# Fitting a helical minibinder to a FeoC domain protein

How does a helix grip a surface where much of the available chemistry is backbone? That is the problem posed by this site on an HTH-type FeoC domain-containing transcriptional regulator from Prosthecochloris. A helix ends in a turn with exposed peptide groups, beside strands that mix greasy and polar side chains, so a binder has to combine hydrogen bonding with close packing.

The target sequence is: MTLSDIKQHLSANGPATMSGLCTTFKTTKDTIEPLLEQWIRKGRITQLQQEEHTCNSAGSCSCCNDHKEMKTWYAWRGNA

The starting minibinder, 84 residues long, is: SEARLRAKFAELRRLANQMFDIINEDGLKSASARREFSSLLARAERIIRELRAARYRSADFKELAQKIRVDKKLFELDVRALNS

Predicted structure:
Amino acid sequence: MTLSDIKQHLSANGPATMSGLCTTFKTTKDTIEPLLEQWIRKGRITQLQQEEHTCNSAGSCSCCNDHKEMKTWYAWRGNA
Amino acid sequence: SEARLRAKFAELRRLANQMFDIINEDGLKSASARREFSSLLARAERIIRELRAARYRSADFKELAQKIRVDKKLFELDVRALNS
Repeated sequence: MTLSDIKQHLSANGPATMSGLCTTFKTTKDTIEPLLEQWIRKGRITQLQQEEHTCNSAGSCSCCNDHKEMKTWYAWRGNA
Repeated sequence: SEARLRAKFAELRRLANQMFDIINEDGLKSASARREFSSLLARAERIIRELRAARYRSADFKELAQKIRVDKKLFELDVRALNS
């Protein structure tokens, strides 16, 4: 897999998490993270932190112990 | 009904694609692009509230709502950069 593969995926499908990228490319964080970092240094990928609240079934949050799960998203910034 | 909720989800997906296209093409640099994005976002957020109130539960809906929230943050960052 290459830098171009990551560009094509994010450009076509919108923002993704690290786990989503690993699943898509059938690889590990250790392989993908250096490639993302290269794009981030170039200003072509933005890394965003997003708080996730996951206990939303039946409108009750009684099943969650951690309400502040931070999830990192990677988004393509296009050809600015 | 289930069919109505699925139609609302389909509309949400179309709005999200339009918002993503705006970000991907121009990076929200033009005032008209930012106005269009804001309009699409307001409509998308209304649909998200309706689907949540109806207890529409779908992994696809959850993922799409998360992607829209990321796009909103990108929009807010671009607006903040213009004002600083």

Every structure here, and every gain, loss or lack of change, is an estimate from computation rather than a measurement.

At the start, the binder's helix 1 rests Phe20 against target Ser11, Ala12 and Gly14. Its helix 3 follows the strands, with Val70 on target Pro15 and Trp73, Leu74 on target Thr46 and Leu48, and Asp78 in a salt bridge with target Arg77. Each mutant is made from the current lead, the best design so far, and compared with it. All replacements are in the binder.

## 1. Lys67Tyr/Arg69Gly/Leu74Met

This helix 3 mutant is predicted to bind worse. In the starting design, Lys67 and Arg69 hydrogen-bond to the target backbone at Asn13 and Glu51, respectively. Losing those positively charged donors could be costly, but the mutant has no reliable pose, and the effect of Met74 cannot be separated out.

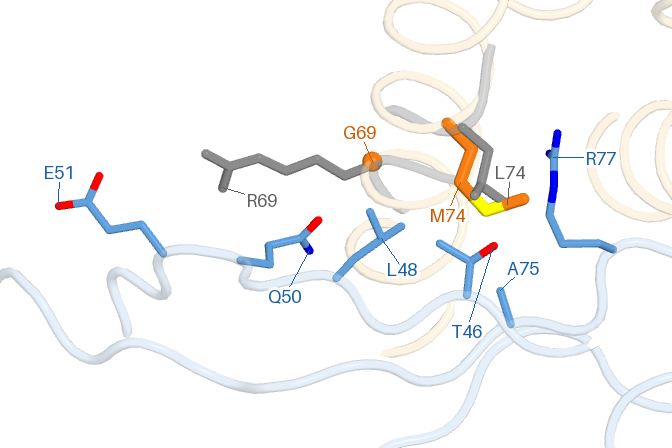
Leu74Met and Arg69Gly, overlaid on the earlier pose near target Thr46, Leu48, Gln50 and Glu51, with old side chains gray, new ones orange and target residues blue. The close-ups each come from a single predicted structure, whose polar contacts are dashed; the text follows the consensus of the predictions, so the two can differ.

## 2. Phe20Asn/Arg57Glu/Leu74Asp

By the model, Phe20Asn/Arg57Glu/Leu74Asp is less likely to bind. Its placement is uncertain. The binder's loop residue Arg57 has no steady contact to lose, whereas Phe20 and Leu74 both pack on the target. Putting a carboxylate against target Leu48 is a plausible liability.

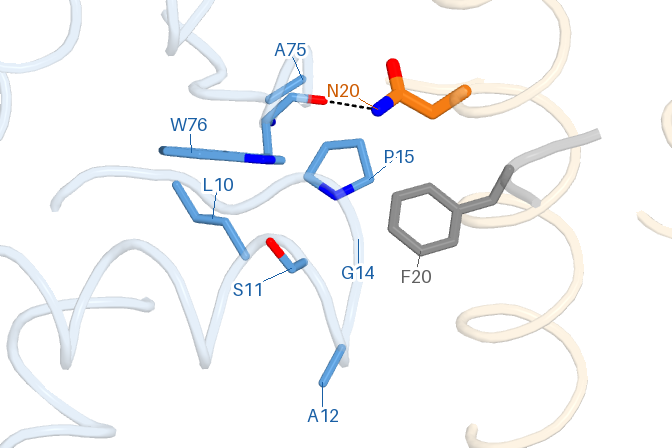
Phe20Asn beside target Ser11, Ala12 and Gly14.

## 3. Asn24Arg

Asn24Arg is predicted to be advantageous and becomes the current lead. On helix 1, Asn24 only grazes target Ser11, Trp76 and Gly78, while the longer arginine packs against Ser11. The binder's Lys73 also gains contact with target Leu48, so the benefit may come from both extra reach and a small adjustment in fit.

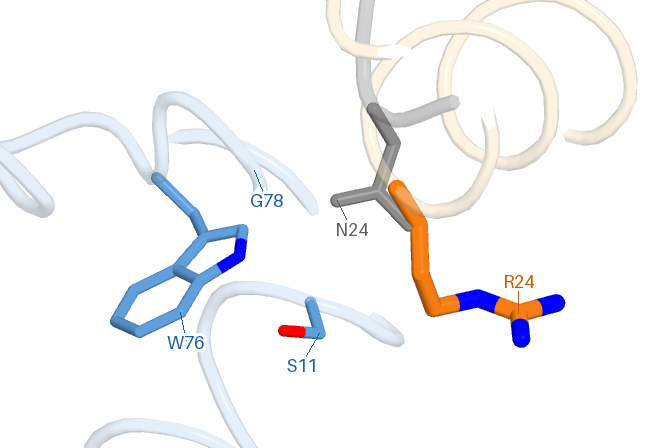
Asn24Arg with target Ser11, Trp76 and Gly78.

## 4. Arg24Ser/Gln66Lys/Leu74Lys

This combination is predicted to be severely damaging, and no dependable pose emerges. It removes the arginine on target Ser11 and the glutamine that hydrogen-bonds to target Glu52 and lies on Trp73. It also brings a charge to the largely nonpolar patch of target Thr46, Leu48 and Ala75. Any of these could contribute.

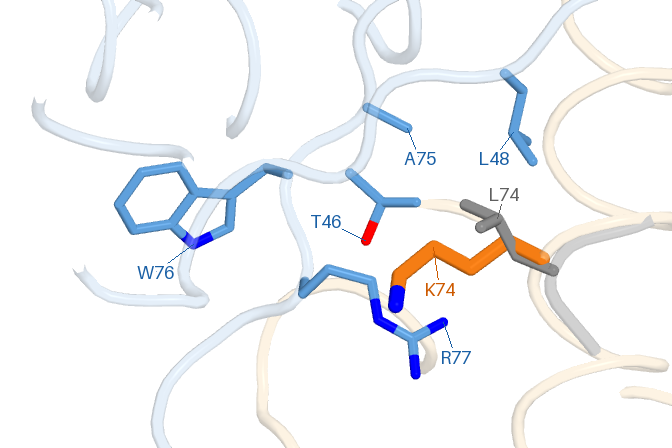
Leu74Lys, overlaid on the earlier pose, near target Thr46, Leu48 and Ala75.

## 5. Ser58Pro/Lys67Arg/Arg69Gly

The model makes this mutant far less likely to bind. It cannot be placed with confidence. Ser58 sits in a binder loop without steady contacts, but the lead's Lys67 bonds to target Asn13 and packs on Pro15 and Trp73. Glycine at 69 removes the side chain reaching target Glu51 and may loosen helix 3.

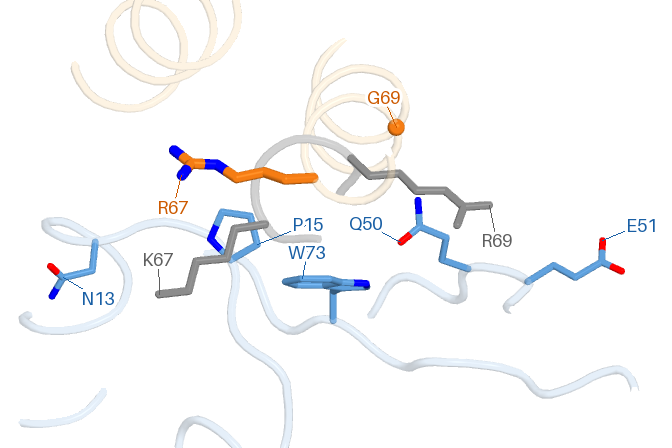
Lys67Arg and Arg69Gly with target Asn13, Pro15, Glu51 and Trp73.

## 6. Phe20Gln/Asp26His/Leu74Val

Predicted binding improves with Phe20Gln/Asp26His/Leu74Val, which takes over as the current lead. Phe20 only packs on target Asn13 and Gly14. Glutamine covers Ser11 through Gly14 and hydrogen-bonds to the backbone of target Leu10 and Ser11, chemistry that suits the end of a helix.

His26 merely brushes target Asn79, and Val74 touches the strands more lightly than leucine. The binder's Ile23 gains packing on target Trp76, while its Val70 and Lys73 each give some up. Glutamine is an attractive explanation, but the credit belongs to the set.

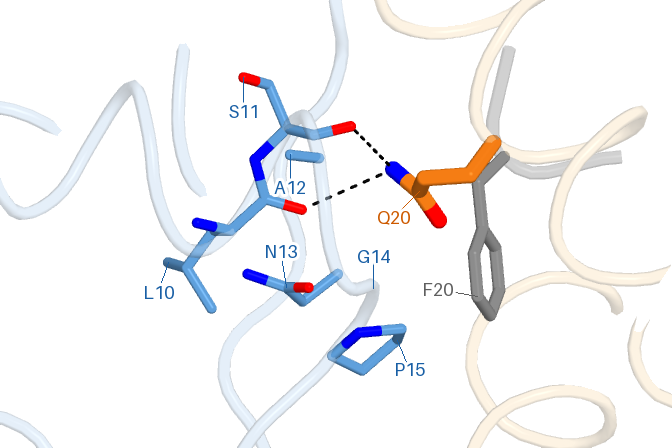
Phe20Gln against target Leu10 through Pro15.

## 7. Glu25Leu/His26Tyr/Lys62Glu

These replacements are predicted to be tolerated, with little change, so the lead stays. Position 25 makes no steady contact either way, Tyr26 loses a faint touch on target Asn79, and position 62 trades glancing contact with target Glu52 and His53 for Ser57. All three appear peripheral.

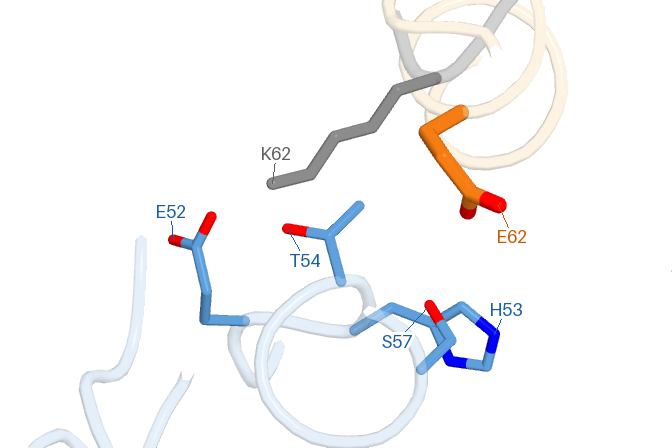
Lys62Glu near target Glu52, His53 and Ser57.

## 8. Val70Trp/Asp71Phe/Lys73Tyr

This mutant is predicted to bind much worse. In the lead's helix 3, Val70 and Asp71 pack on target Pro15, and Lys73 bonds to the backbone of target Gln49. Three aromatic rings may overcrowd this close-fitting face, although there is no trustworthy pose to confirm it.

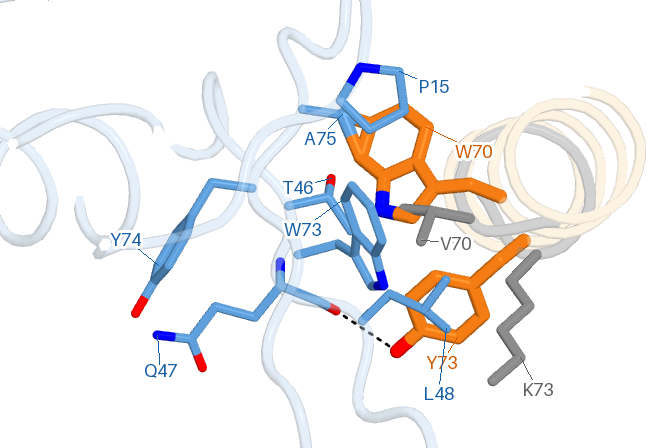
Val70Trp and Lys73Tyr among target Pro15, Leu48 and Trp73.

## 9. Lys62Arg

Lys62Arg leaves predicted binding about the same and is not kept. Lysine barely reaches target Glu52 and His53, and arginine makes no steady contact, so the nearby acid apparently offers little to this position.

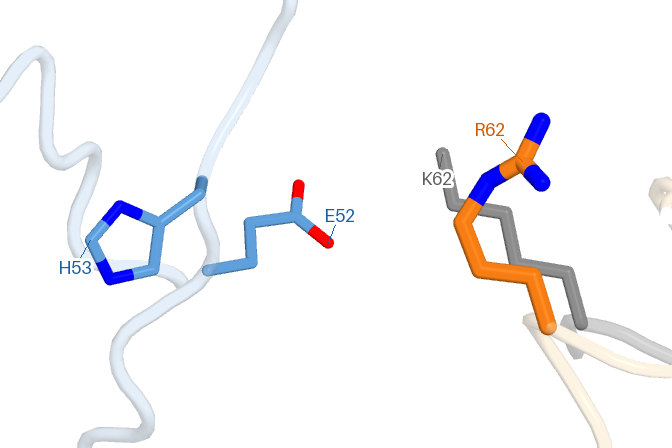
Lys62Arg beside target Glu52 and His53.

## 10. Gln20Lys/Ile23Phe/Asp78Thr

The prediction for Gln20Lys/Ile23Phe/Asp78Thr is heavily damaging. The mutant has no convincing pose. It replaces the amide bonded to the target's helix end, enlarges the residue on target Trp76, and removes the charge paired with target Arg77. Their individual costs are unresolved.

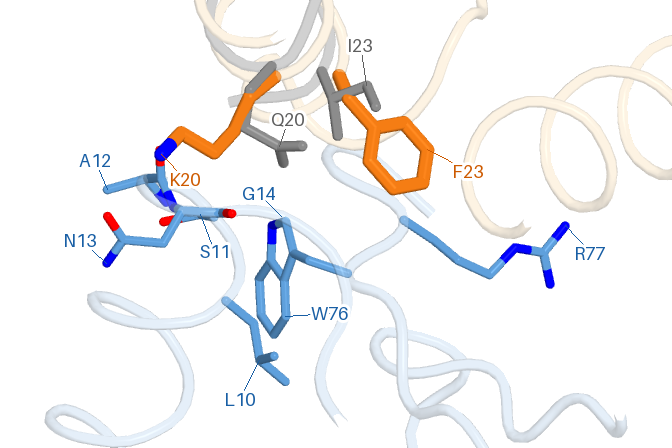
Gln20Lys and Ile23Phe, overlaid on the earlier pose, near target Ser11, Gly14 and Trp76.

## 11. Lys29Glu/Gln66Gly/Lys67Arg

Binding is far less likely for this mutant, by the model. Glu29, in a binder loop, loses lysine's packing on target Ala80. Gly66 hardly touches target Gln50 and Trp73, where glutamine bonds and packs, and the binder's Ile23 leaves target Trp76. Arg67 keeps lysine's contacts here, though that does not prove it harmless.

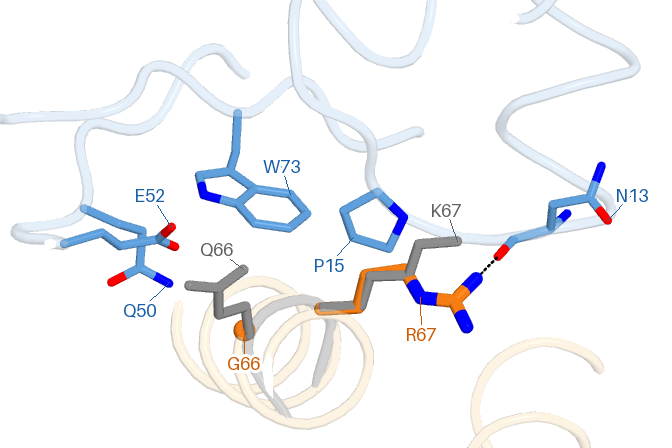
Lys67Arg and Gln66Gly with target Asn13, Pro15, Gln50 and Trp73.

## 12. Ile23Met/Glu25Lys/Leu77Phe

Ile23Met/Glu25Lys/Leu77Phe is predicted to bind far worse. Methionine only skims target Trp76, where isoleucine packs, and the binder's Gln20 loses its bonds to target Leu10 and Ser11. Lys25 and Phe77 make no steady contact, though Leu77 had grazed target Thr46 and Leu48. Helix 1 may be seated less well.

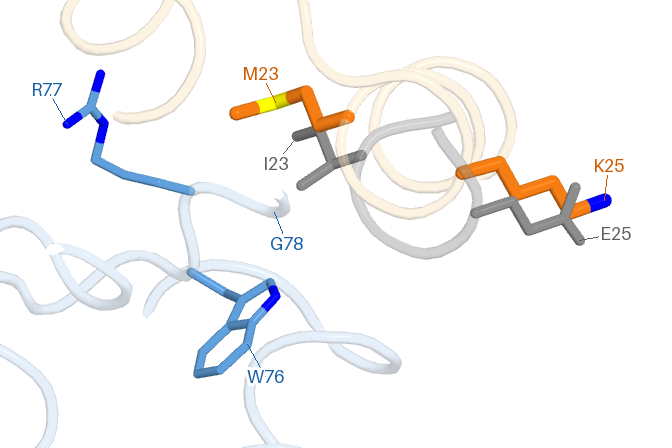
Ile23Met and Glu25Lys, with target Trp76, Arg77 and Gly78.

## 13. Ile23Val/Val70Lys/Val74Ile

The model finds this trio strongly damaging and gives no reliable pose. The likeliest problem is a long, charged lysine where Val70 fits against target Pro15 and Trp73. Shortening Ile23 over target Trp76 or enlarging Val74 beside target Leu48 could also matter.

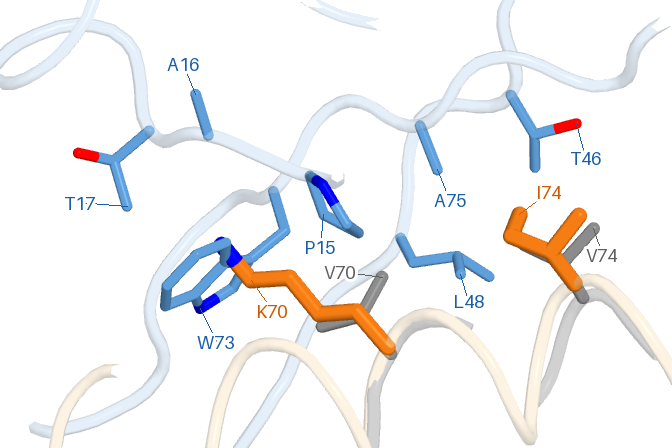
Val70Lys and Val74Ile, overlaid on the earlier pose, near target Pro15, Leu48 and Trp73.

## 14. Lys67Arg

On its own, Lys67Arg is predicted to bind much worse. The pose becomes uncertain even though the charge is unchanged. Lysine's slim chain lies on target Pro15 and Trp73 while its amine reaches the Asn13 backbone, and a broad guanidinium may fit less easily. Arginine does make those contacts in mutant 11, however, so contacts alone do not explain the loss.

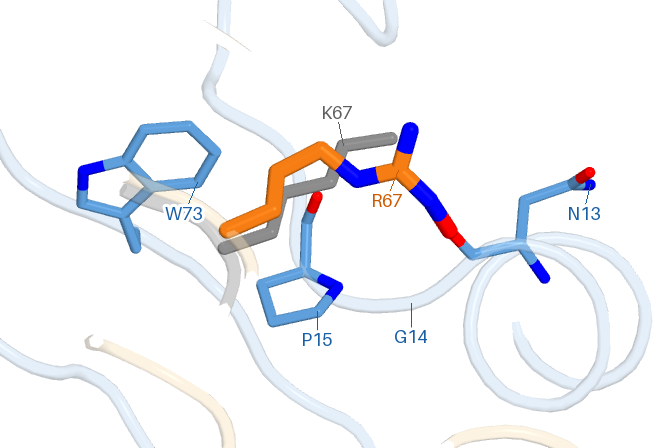
Lys67Arg with target Asn13, Gly14, Pro15 and Trp73.

## 15. Glu25Gln

Glu25Gln is predicted to be neutral, and the lead is unchanged. Neither side chain holds steady contact with the target, which probably makes the charge unimportant. The binder's Gln20 loses packing on target Ala12 at no evident cost.

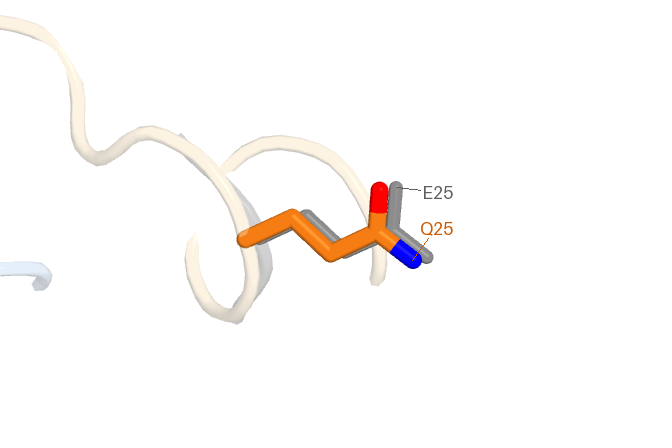
Glu25Gln, with no target residue close enough to draw.

## 16. Asn17Arg/Gln20Trp/Arg24Asn

This helix 1 mutant is more likely to bind, by the model, and becomes the current lead. Arg17 bonds to the backbone of target Ala12, where asparagine had no steady contact. Trp20 gives up glutamine's hydrogen bonds but packs across target Ala12, Asn13 and Gly14. The restored Asn24 now both packs on target Ser11 and bonds to its backbone.

Backbone bonding thus moves to the flanks of a broad ring, which may explain the joint gain. The binder's Val70 and Lys73 also gain packing on target Leu48, and its Val74 on target Thr46, while its Ile23 leaves target Trp76.

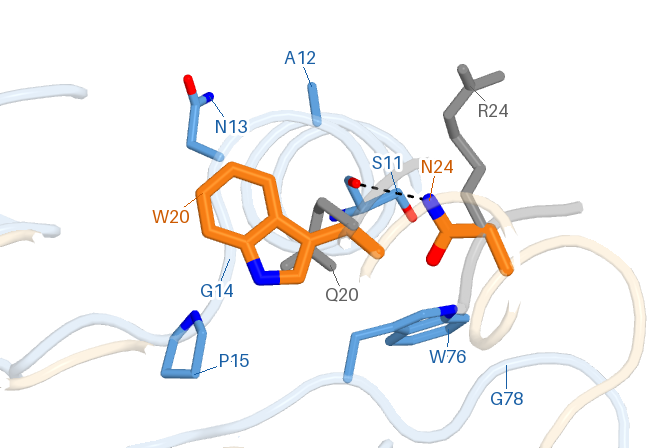
Gln20Trp and Arg24Asn along target Ser11 through Pro15.

## 17. Val74Leu

Val74Leu is predicted to be highly damaging. Valine packs on target Thr46 and Arg77, whereas leucine shifts to Leu48, Ala75 and Arg77. The binder's Trp20 gains contacts, but its Gln66 loses a backbone bond to target Gln50, its Val70 leaves target Leu48, and its Ile23 leaves target Arg77. Leucine served in earlier leads, so its extra length probably disturbs this particular arrangement.

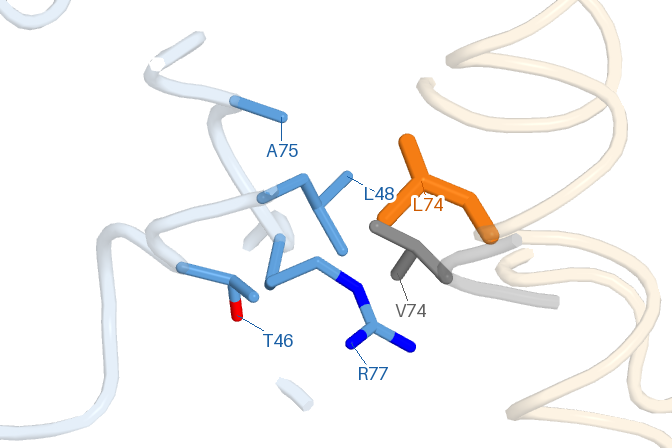
Val74Leu with target Thr46, Leu48, Ala75 and Arg77.

## What the target wants

The best design is mutant 16: SEARLRAKFAELRRLARQMWDIINEHGLKSASARREFSSLLARAERIIRELRAARYRSADFKELAQKIRVDKKVFELDVRALNS

It carries Asn17Arg/Phe20Trp/Asp26His/Leu74Val relative to the start, and is predicted to bind far better, with a confidently modelled interface.

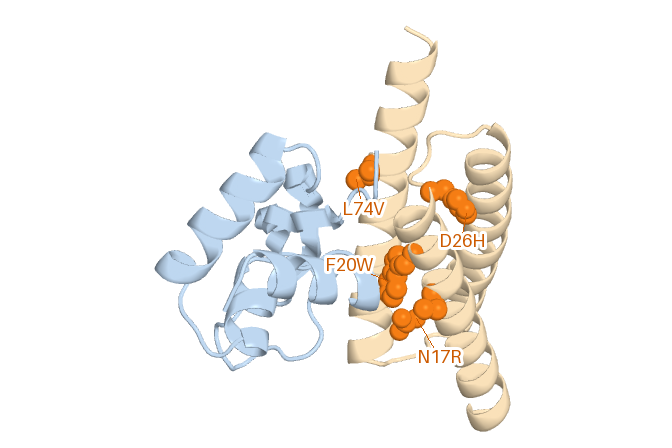
The final complex, with the target pale blue, the binder pale orange and side chains that differ from the start as orange spheres.

On binder helix 1, the predictions favor a broad side chain at 20 covering the target's turn, flanked by donors, Arg17 and Asn24, that reach its backbone. These arrived together, so their separate worth is unknown. Ile23 adds packing on target Arg77.

On helix 3, they favor compact nonpolar residues at 70 and 74, over target Pro15, Trp73, Leu48 and Thr46. Around these, the binder's Gln66, Lys67 and Lys73 combine packing with hydrogen bonds, and its Asp78 pairs with target Arg77. Binder positions 25 and 62 appear permissive.

The clearest things to avoid are arginine at 67 and, in the final setting, leucine at 74. Combined replacements also argue, less directly, against charge at 70 or 74, crowded aromatics around 70, and glycine at 66 or 69.